How does a nanobody grip a surface made of an exposed β-strand and a greasy patch beside it? A strand edge offers backbone hydrogen bonds to a partner that lines up with it, while nonpolar side chains call for a close match in shape. This is the problem posed by a site on a TlpA family protein disulfide reductase from Sphaerotilaceae.

Target sequence: MDGGRWSLAPARGRPVLLNFWASWCEPCRAEMPSLELLAERHAAAGLEVLAVNFRETDAAIRRFLGVMPVSLPILRDADGGAAKAFGVRMFPTTVAIGRDGRVAWSAVGEADWTGALTRPWIAALLAG

Starting nanobody: EVQLVESGGGLVQAGGSLRLSCVASGITIGDSALAWYRQPPGNERDWVATIHGSLIAYADSVKGRFTVSRDNAKNTLYLQMNSLEPEDTATYYCWDSENDIWGQGTLVTVSS

Predicted structure:
């Protein structure tokens, strides 16, 4: 995984959630289960949920996964370039990218991604 | 009874600023999931921003220009709108998602 080479091609036509996280971030860890359920719930609709790790080594990430397994694809933002490109300054931050490849919305802070508050945001993302 | 009352709308020139207020009664907004929506003339109501605890989310079209906040002592939700554009012209509503209650709306008109 190379954070500087990662790109979202609009031609893919799939909505994407980028969840920026770090192992030392308790709210990031707290919301992971609901993100996993969201990804499973909407996989058939094409939703892609990617866990973007902020500047941690492979060894640190593997150590964390040994304690708390995460089923989402994990991308490494080893130099922080992806976080900078999306204006991410706090964790967790979730950035929603529509099927057209454009950012649709962003959320800073822990959320219940299976709850009623986020449901309209997800529905809008999937429709567009 | 639960009520939300918006105020602060008006006519402003492009590039200007307004602060909208939404005063709540019958609930304590400090624990509530609250949002701002807007309805441009002739269009459907669009989500603008949400605040719930530490969670803050913005539609991309307003990020960096609008700031949602609240004052628990005054039981009031705010939307600070900066760098206003004619496209921001709309009736703005506050919404309490837990009780499914909307305010009456406050009109913002941004002239060129």
């Amino acid at each position: 995984m190379d954070g500087g080479r990662w790109s979202l091609a609009p031609a893919r036509g799939r909505p994407v959630l980028l969840n920026f996280w770090a192992s030392w971030c308790e709210p990031c860890r707290a919301e992971m289960p609901s993100l996993e359920l969201l990804a499973e719930r909407h996989a058939a609709a094409g939703l892609e949920v990617l866990a973007v790790n902020f500047r941690e080594t492979d060894a640190a990430i593997r150590r964390f996964l040994g304690v708390m397994p995460v089923s989402l694809p994990i991308l490494r933002d080893a130099d922080g370039g992806a976080a900078k490109a999306f204006g991410v300054r706090m964790f967790p931050t979730t950035v929603a990218i529509g099927r057209d490849g454009r950012v649709a919305w962003s959320a800073v802070g822990e959320a219940d991604w299976t709850g009623a508050l986020t449901r309209p945001w997800i529905a809008a993302l999937l429709a567009g | 009874e639960v009520q939300l009352v918006e105020s602060g709308g008006g006519l402003v020139q492009a590039g200007g600023s307004l602060r909208l207020s939404c005063v709540a009664s019958g609930i304590t907004i400090g624990d509530s999931a609250l949002a701002w929506y807007r309805q441009p003339p002739g269009n459907e109501r669009d989500w603008v921003a949400t605040i719930h605890g530490s969670l803050i989310a913005y539609a991309d079209s307003v990020k960096g220009r609008f700031t949602v906040s609240r004052d628990n002592a005054k039981n009031t939700l705010y939307l600070q709108m900066n760098s206003l554009e004619p496209e921001d012209t709309a009736t703005y509503y506050c919404w309490d998602s837990e009780n499914d209650i909307w305010g009456q709306g406050t009109l913002v008109t941004v002239s060129s």

Residues are numbered sequentially along each chain, without an antibody numbering scheme. Every structure here, and every gain, loss or tie, is estimated by computation rather than measured.

At the start, the binder's CDR2 runs along the target strand spanning Ala104 to Val108. Binder Ile56, Tyr58 and framework Asp60 form backbone hydrogen bonds with target Val108, Ser106 and Ala104, respectively. Binder Ala33, Trp47, Thr50, His52 and Ala57 cover the neighbouring patch, which includes target Trp105, Leu117 and Trp121. Each trial alters the best design so far, called the template, and is compared with it.

Trial 1. What happens with Ala33→Ile in CDR1 together with Leu55→Ser in CDR2?

Prediction: Computed binding goes down sharply. In the template, binder Ala33 rests against target Leu117 and binder Leu55 against target Ala111, but the variant cannot be placed reliably. Isoleucine may crowd the first contact and serine may give up the second. This trial cannot separate the two, and neither is kept.

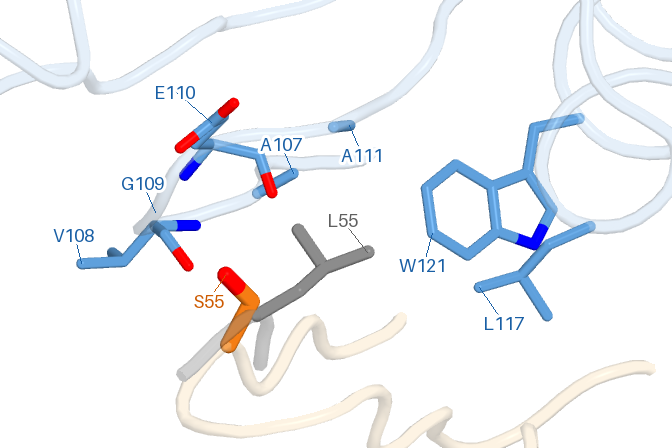
Leu55→Ser near target Ala111, with the variant laid onto the earlier pose; in the close-ups, old side chains are gray, new ones orange and target residues blue. Only one of the repeated predictions is pictured each time, with dashes for its possible hydrogen bonds; some don't hold up in repeat predictions, and the text doesn't count them.

Trial 2. How does Tyr58→Val in CDR2 fare?

Prediction: It is inferior by the score. Binder Tyr58 pairs its backbone with target Ser106, whereas valine leaves the binding arrangement uncertain. Valine generally suits strands, so the loss may reflect a short, branched side chain fitting this particular spot poorly. Tyrosine stays.

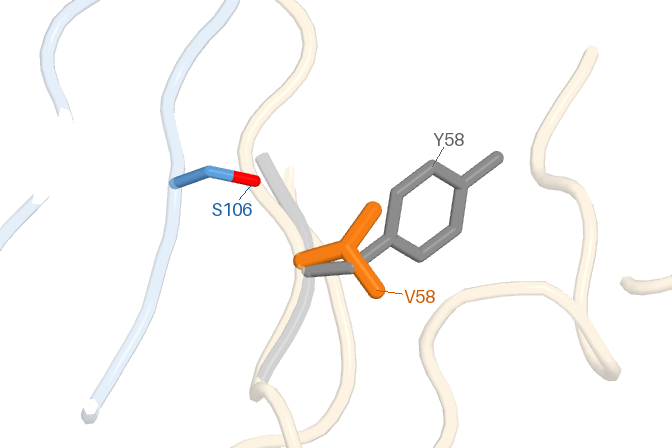
Tyr58→Val beside target Ser106.

Trial 3. What about Tyr58→Glu at the same position?

Prediction: Computed binding is essentially unchanged. Binder Glu58 preserves the backbone hydrogen bond to target Ser106, a bond that needs no particular side chain. An aromatic ring is evidently not required to hold the pairing, but the template keeps Tyr58.

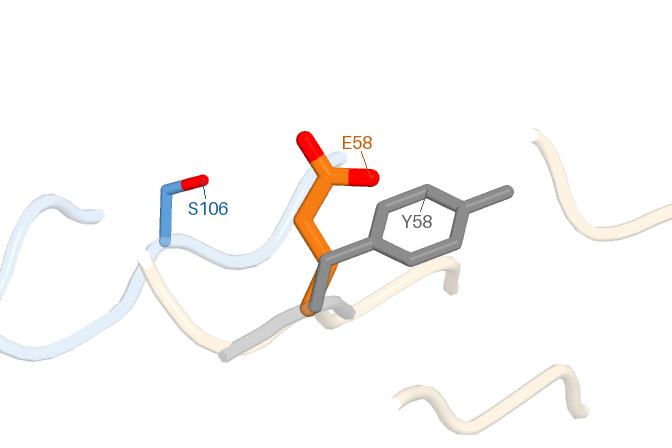
Tyr58→Glu beside target Ser106.

Trial 4. What does Ala59→Val do, one step along CDR2?

Prediction: It is predicted to stabilize the complex greatly, and Val59 enters the template. Both alanine and valine only graze target Ala104 and Trp105, so the contacts do not explain the gain. Valine's preference for extended backbone may steady the binder between residues 58 and 60, which both bond to the target strand.

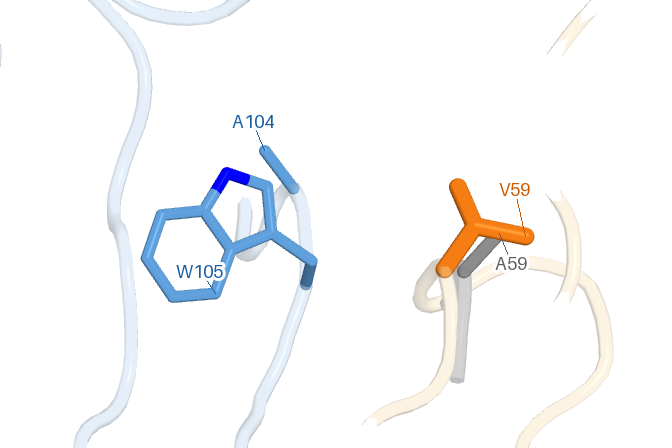
Ala59→Val near target Ala104 and Trp105.

Trial 5. What is the effect of Leu55→Phe in CDR2?

Prediction: The variant is far inferior by the score. Binder Leu55 now lies against Gly109 and Ala111, in the target loop after the strand, and with phenylalanine no dependable pose emerges. The ring is nonpolar too, but may be too large or rigid for that loop. Leucine stays.

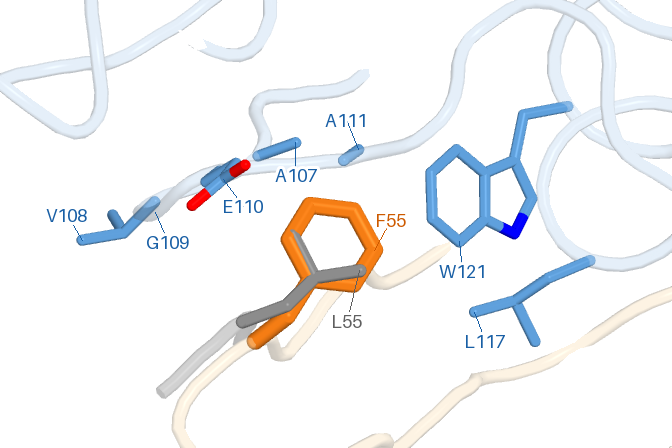
Leu55→Phe by target Gly109, Ala111 and their neighbours.

Trial 6. How does the complex respond to Thr50→Ile in CDR2?

Prediction: The replacement is predicted to destabilize it severely and is dropped. Binder Thr50 fits against target Leu117 and Trp121, while the isoleucine variant has no clear placement. A greasier residue might seem suited to these partners, but the extra bulk may not fit, or the threonine hydroxyl may be needed.

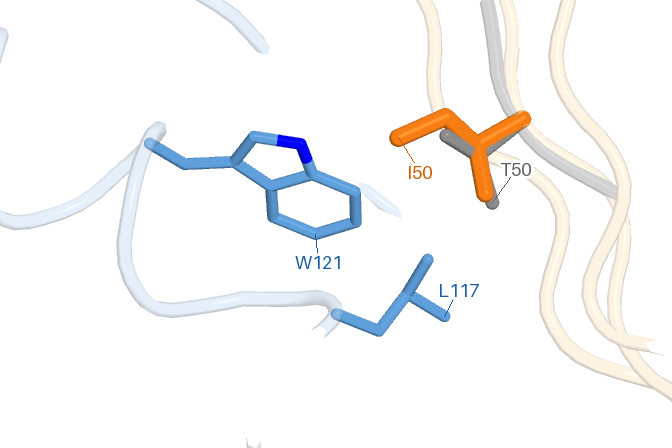
Thr50→Ile facing target Leu117 and Trp121.

Trial 7. What follows from Leu55→Val?

Prediction: Computed binding falls steeply, so the template stands. Leucine's contacts with target Gly109 and Ala111 give way to an uncertain pose. Valine is shorter and branches closer to the backbone. Taken with phenylalanine, this suggests that reach and shape matter here as well as nonpolar character.

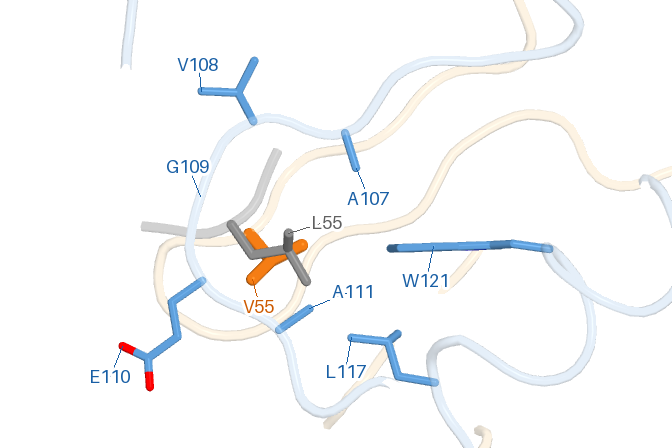
Leu55→Val by target Gly109, Ala111 and their neighbours.

Trial 8. Does Ser54→Met in CDR2 change the picture?

Prediction: The two designs are about level by the score. Binder residue 54 only brushes target Val108 and Gly109, whether serine or methionine. The longer side chain finds no new packing at this edge of the interface, and Ser54 remains.

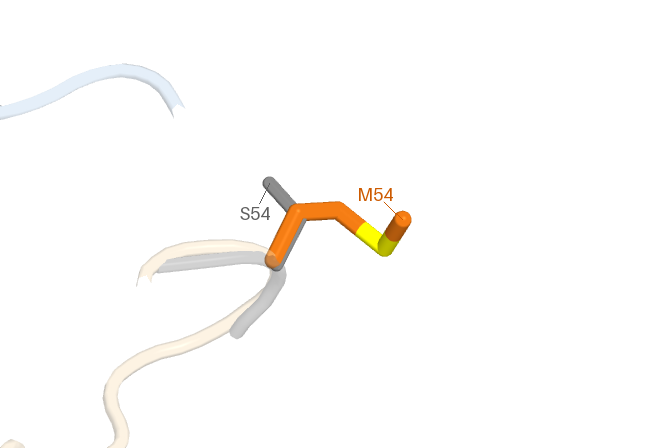
Ser54→Met, with no target residue near enough to be drawn.

Trial 9. How does Val59→Ile compare?

Prediction: Computed binding holds steady. Binder Ile59 makes the same glancing contact with target Ala104 and Trp105. Both residues branch at the β-carbon and favor strands, which fits the idea that this position supports the binder's backbone. Val59 is retained.

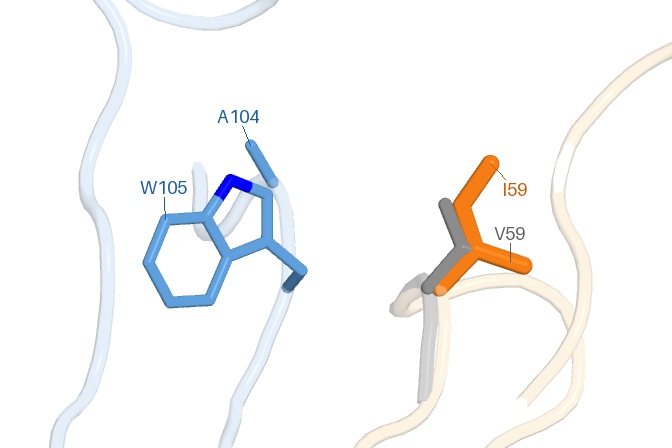
Val59→Ile near target Ala104 and Trp105.

Trial 10. What results from combining His52→Glu and Val59→Ala in CDR2?

Prediction: The pair is predicted to destabilize the complex markedly and is discarded. The template has binder His52 against target Leu117, but the variant lacks a trustworthy pose. Returning to Ala59 undoes the replacement that helped in trial 4. A carboxylate beside leucine may cost more still, although its share is not isolated.

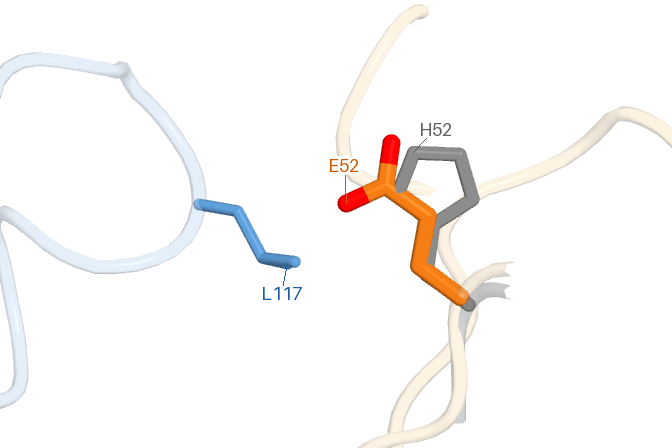
His52→Glu beside target Leu117.

Trial 11. Where does Ser54→Ile leave the design?

Prediction: Computed binding goes down, and serine stays. Contact with target Val108 and Gly109 is marginal before and after, so it does not account for the loss. Since methionine is tolerated, isoleucine's branching may be awkward for this turn of the binder.

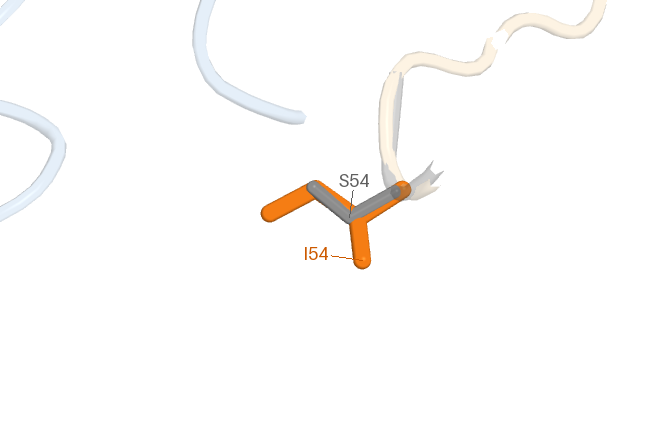
Ser54→Ile, with no target residue near enough to be drawn.

Trial 12. What comes of Leu55→Asn?

Prediction: It is much inferior by the score and is set aside. Leucine's packing on target Gly109 and Ala111 is again replaced by an unreliable pose. Asparagine has a similar outline but a polar amide, suggesting that the loop needs both leucine's shape and its hydrocarbon surface.

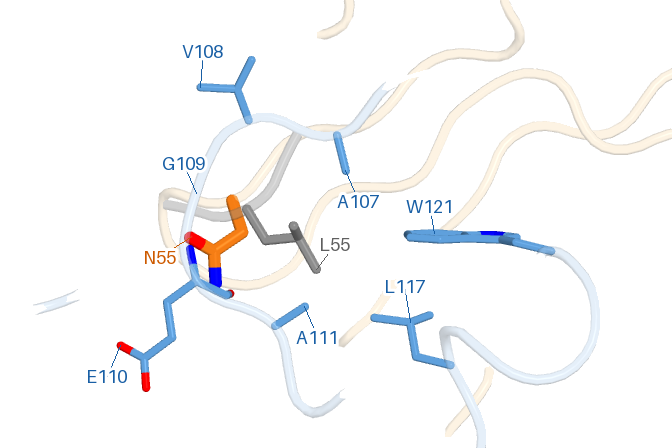
Leu55→Asn by target Gly109 and Ala111, with the variant laid onto the earlier pose.

Trial 13. What does Ser97→Asn do in CDR3?

Prediction: The effect on computed binding is neutral. Binder Ser97 scarcely reaches target Leu117, while asparagine packs against it. An added contact need not be a gain, perhaps because covering a polar amide with leucine costs as much as it returns. The template keeps serine.

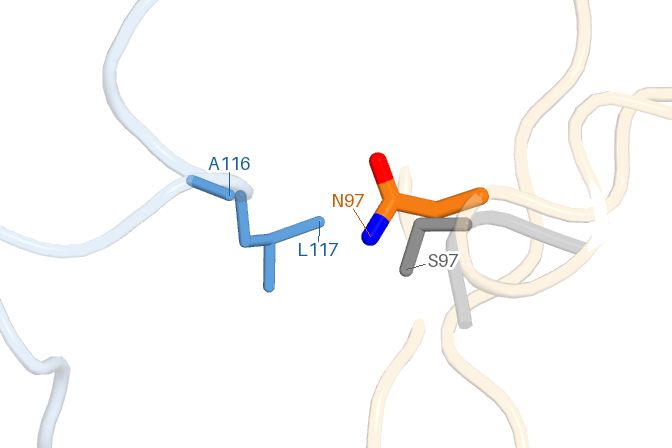
Ser97→Asn near target Ala116 and Leu117.

Trial 14. How does Tyr58→Trp perform?

Prediction: It is superior by the score, and Trp58 is carried forward. Tryptophan keeps the backbone bond to target Ser106 and adds packing against Ser106 and Val108. Binder Lys63 loses its hydrogen bond to Ser106, but the broad indole lying over the strand appears to more than compensate.

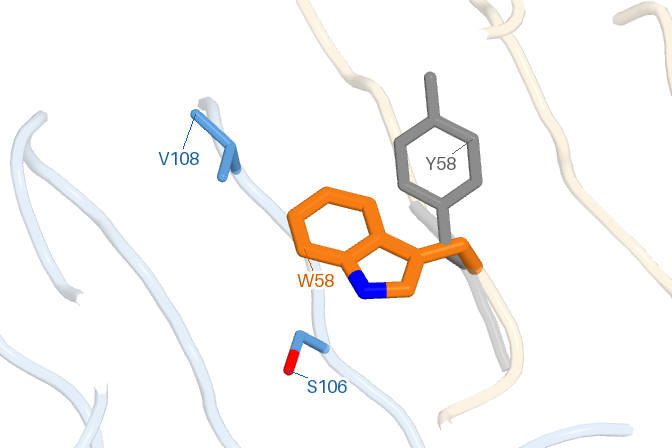
Tyr58→Trp beside target Ser106 and Val108.

Trial 15. What happens with Trp58→Phe?

Prediction: Computed binding goes down. The backbone bond to target Ser106 survives, but the packing on Ser106 and Val108 disappears. This supports the inference that tryptophan's advantage comes from its larger ring system rather than aromaticity alone. Trp58 stays.

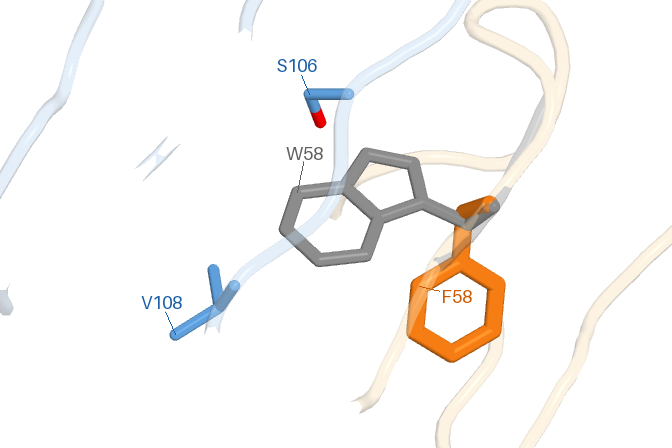
Trp58→Phe beside target Ser106 and Val108.

Trial 16. What is the joint effect of Ile56→Ala in CDR2 and Ser97→Gly in CDR3?

Prediction: Together they are predicted to destabilize the complex, and neither is adopted. Binder Ala56 still bonds through its backbone to target Val108, while Gly97 loses serine's faint contact with target Leu117. Weaker strand preference at 56 or greater flexibility at 97 could be responsible.

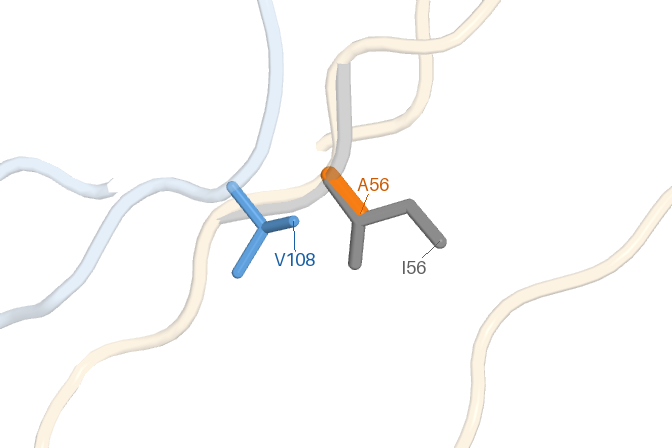
Ile56→Ala beside target Val108.

Trial 17. How do Ser97→His and Glu98→Asp fare together in CDR3?

Prediction: Computed binding goes up, and both join the template. Where serine hardly met target Leu117, binder His97 packs against both Ala116 and Leu117. Residue 98 makes no lasting target contact in either form. The histidine ring is the more visible explanation, but neither replacement is tested alone.

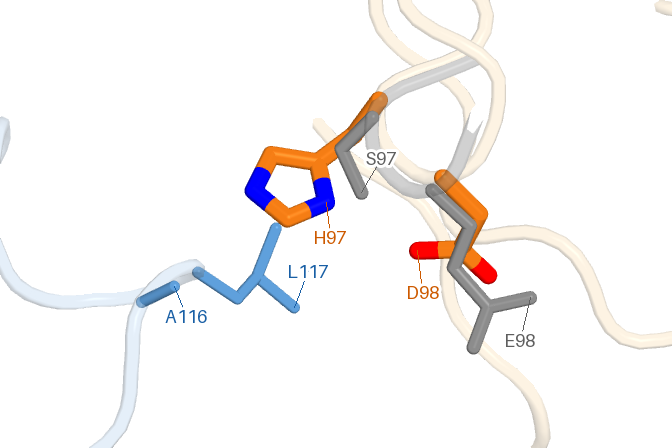
Ser97→His and Glu98→Asp, with target Ala116 and Leu117.

The best design overall carries Tyr58→Trp, Ala59→Val, Ser97→His and Glu98→Asp. It is far superior to the start by the score, and its interface is modelled with confidence. In this model, binder Lys63 hydrogen-bonds to the backbone of target Phe86.

Final nanobody: EVQLVESGGGLVQAGGSLRLSCVASGITIGDSALAWYRQPPGNERDWVATIHGSLIAWVDSVKGRFTVSRDNAKNTLYLQMNSLEPEDTATYYCWDHDNDIWGQGTLVTVSS

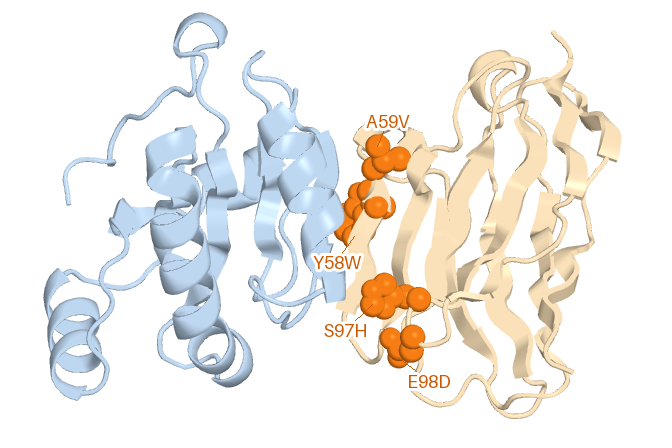
The whole final complex, with the target pale blue, the binder pale orange and the side chains that differ from the start as orange spheres.

For this target, the predictions favor a binder that pairs its backbone at positions 56, 58 and 60 with target Val108, Ser106 and Ala104. They favor tryptophan at binder position 58 to cover that strand, valine or isoleucine at 59, and leucine at 55 against target Gly109 and Ala111.

Over the patch formed by target Trp105, Leu117 and Trp121, the best model keeps binder Trp47 and His52 alongside the compact Ala33, Thr50 and Ala57. His97, introduced with Asp98, extends the coverage to target Ala116. The predictions argue against bulkier, shorter or polar substitutes for binder Leu55, against isoleucine at 50 or 54, and against valine at 58. Matching the shape of each spot appears to count for more than simply adding nonpolar bulk.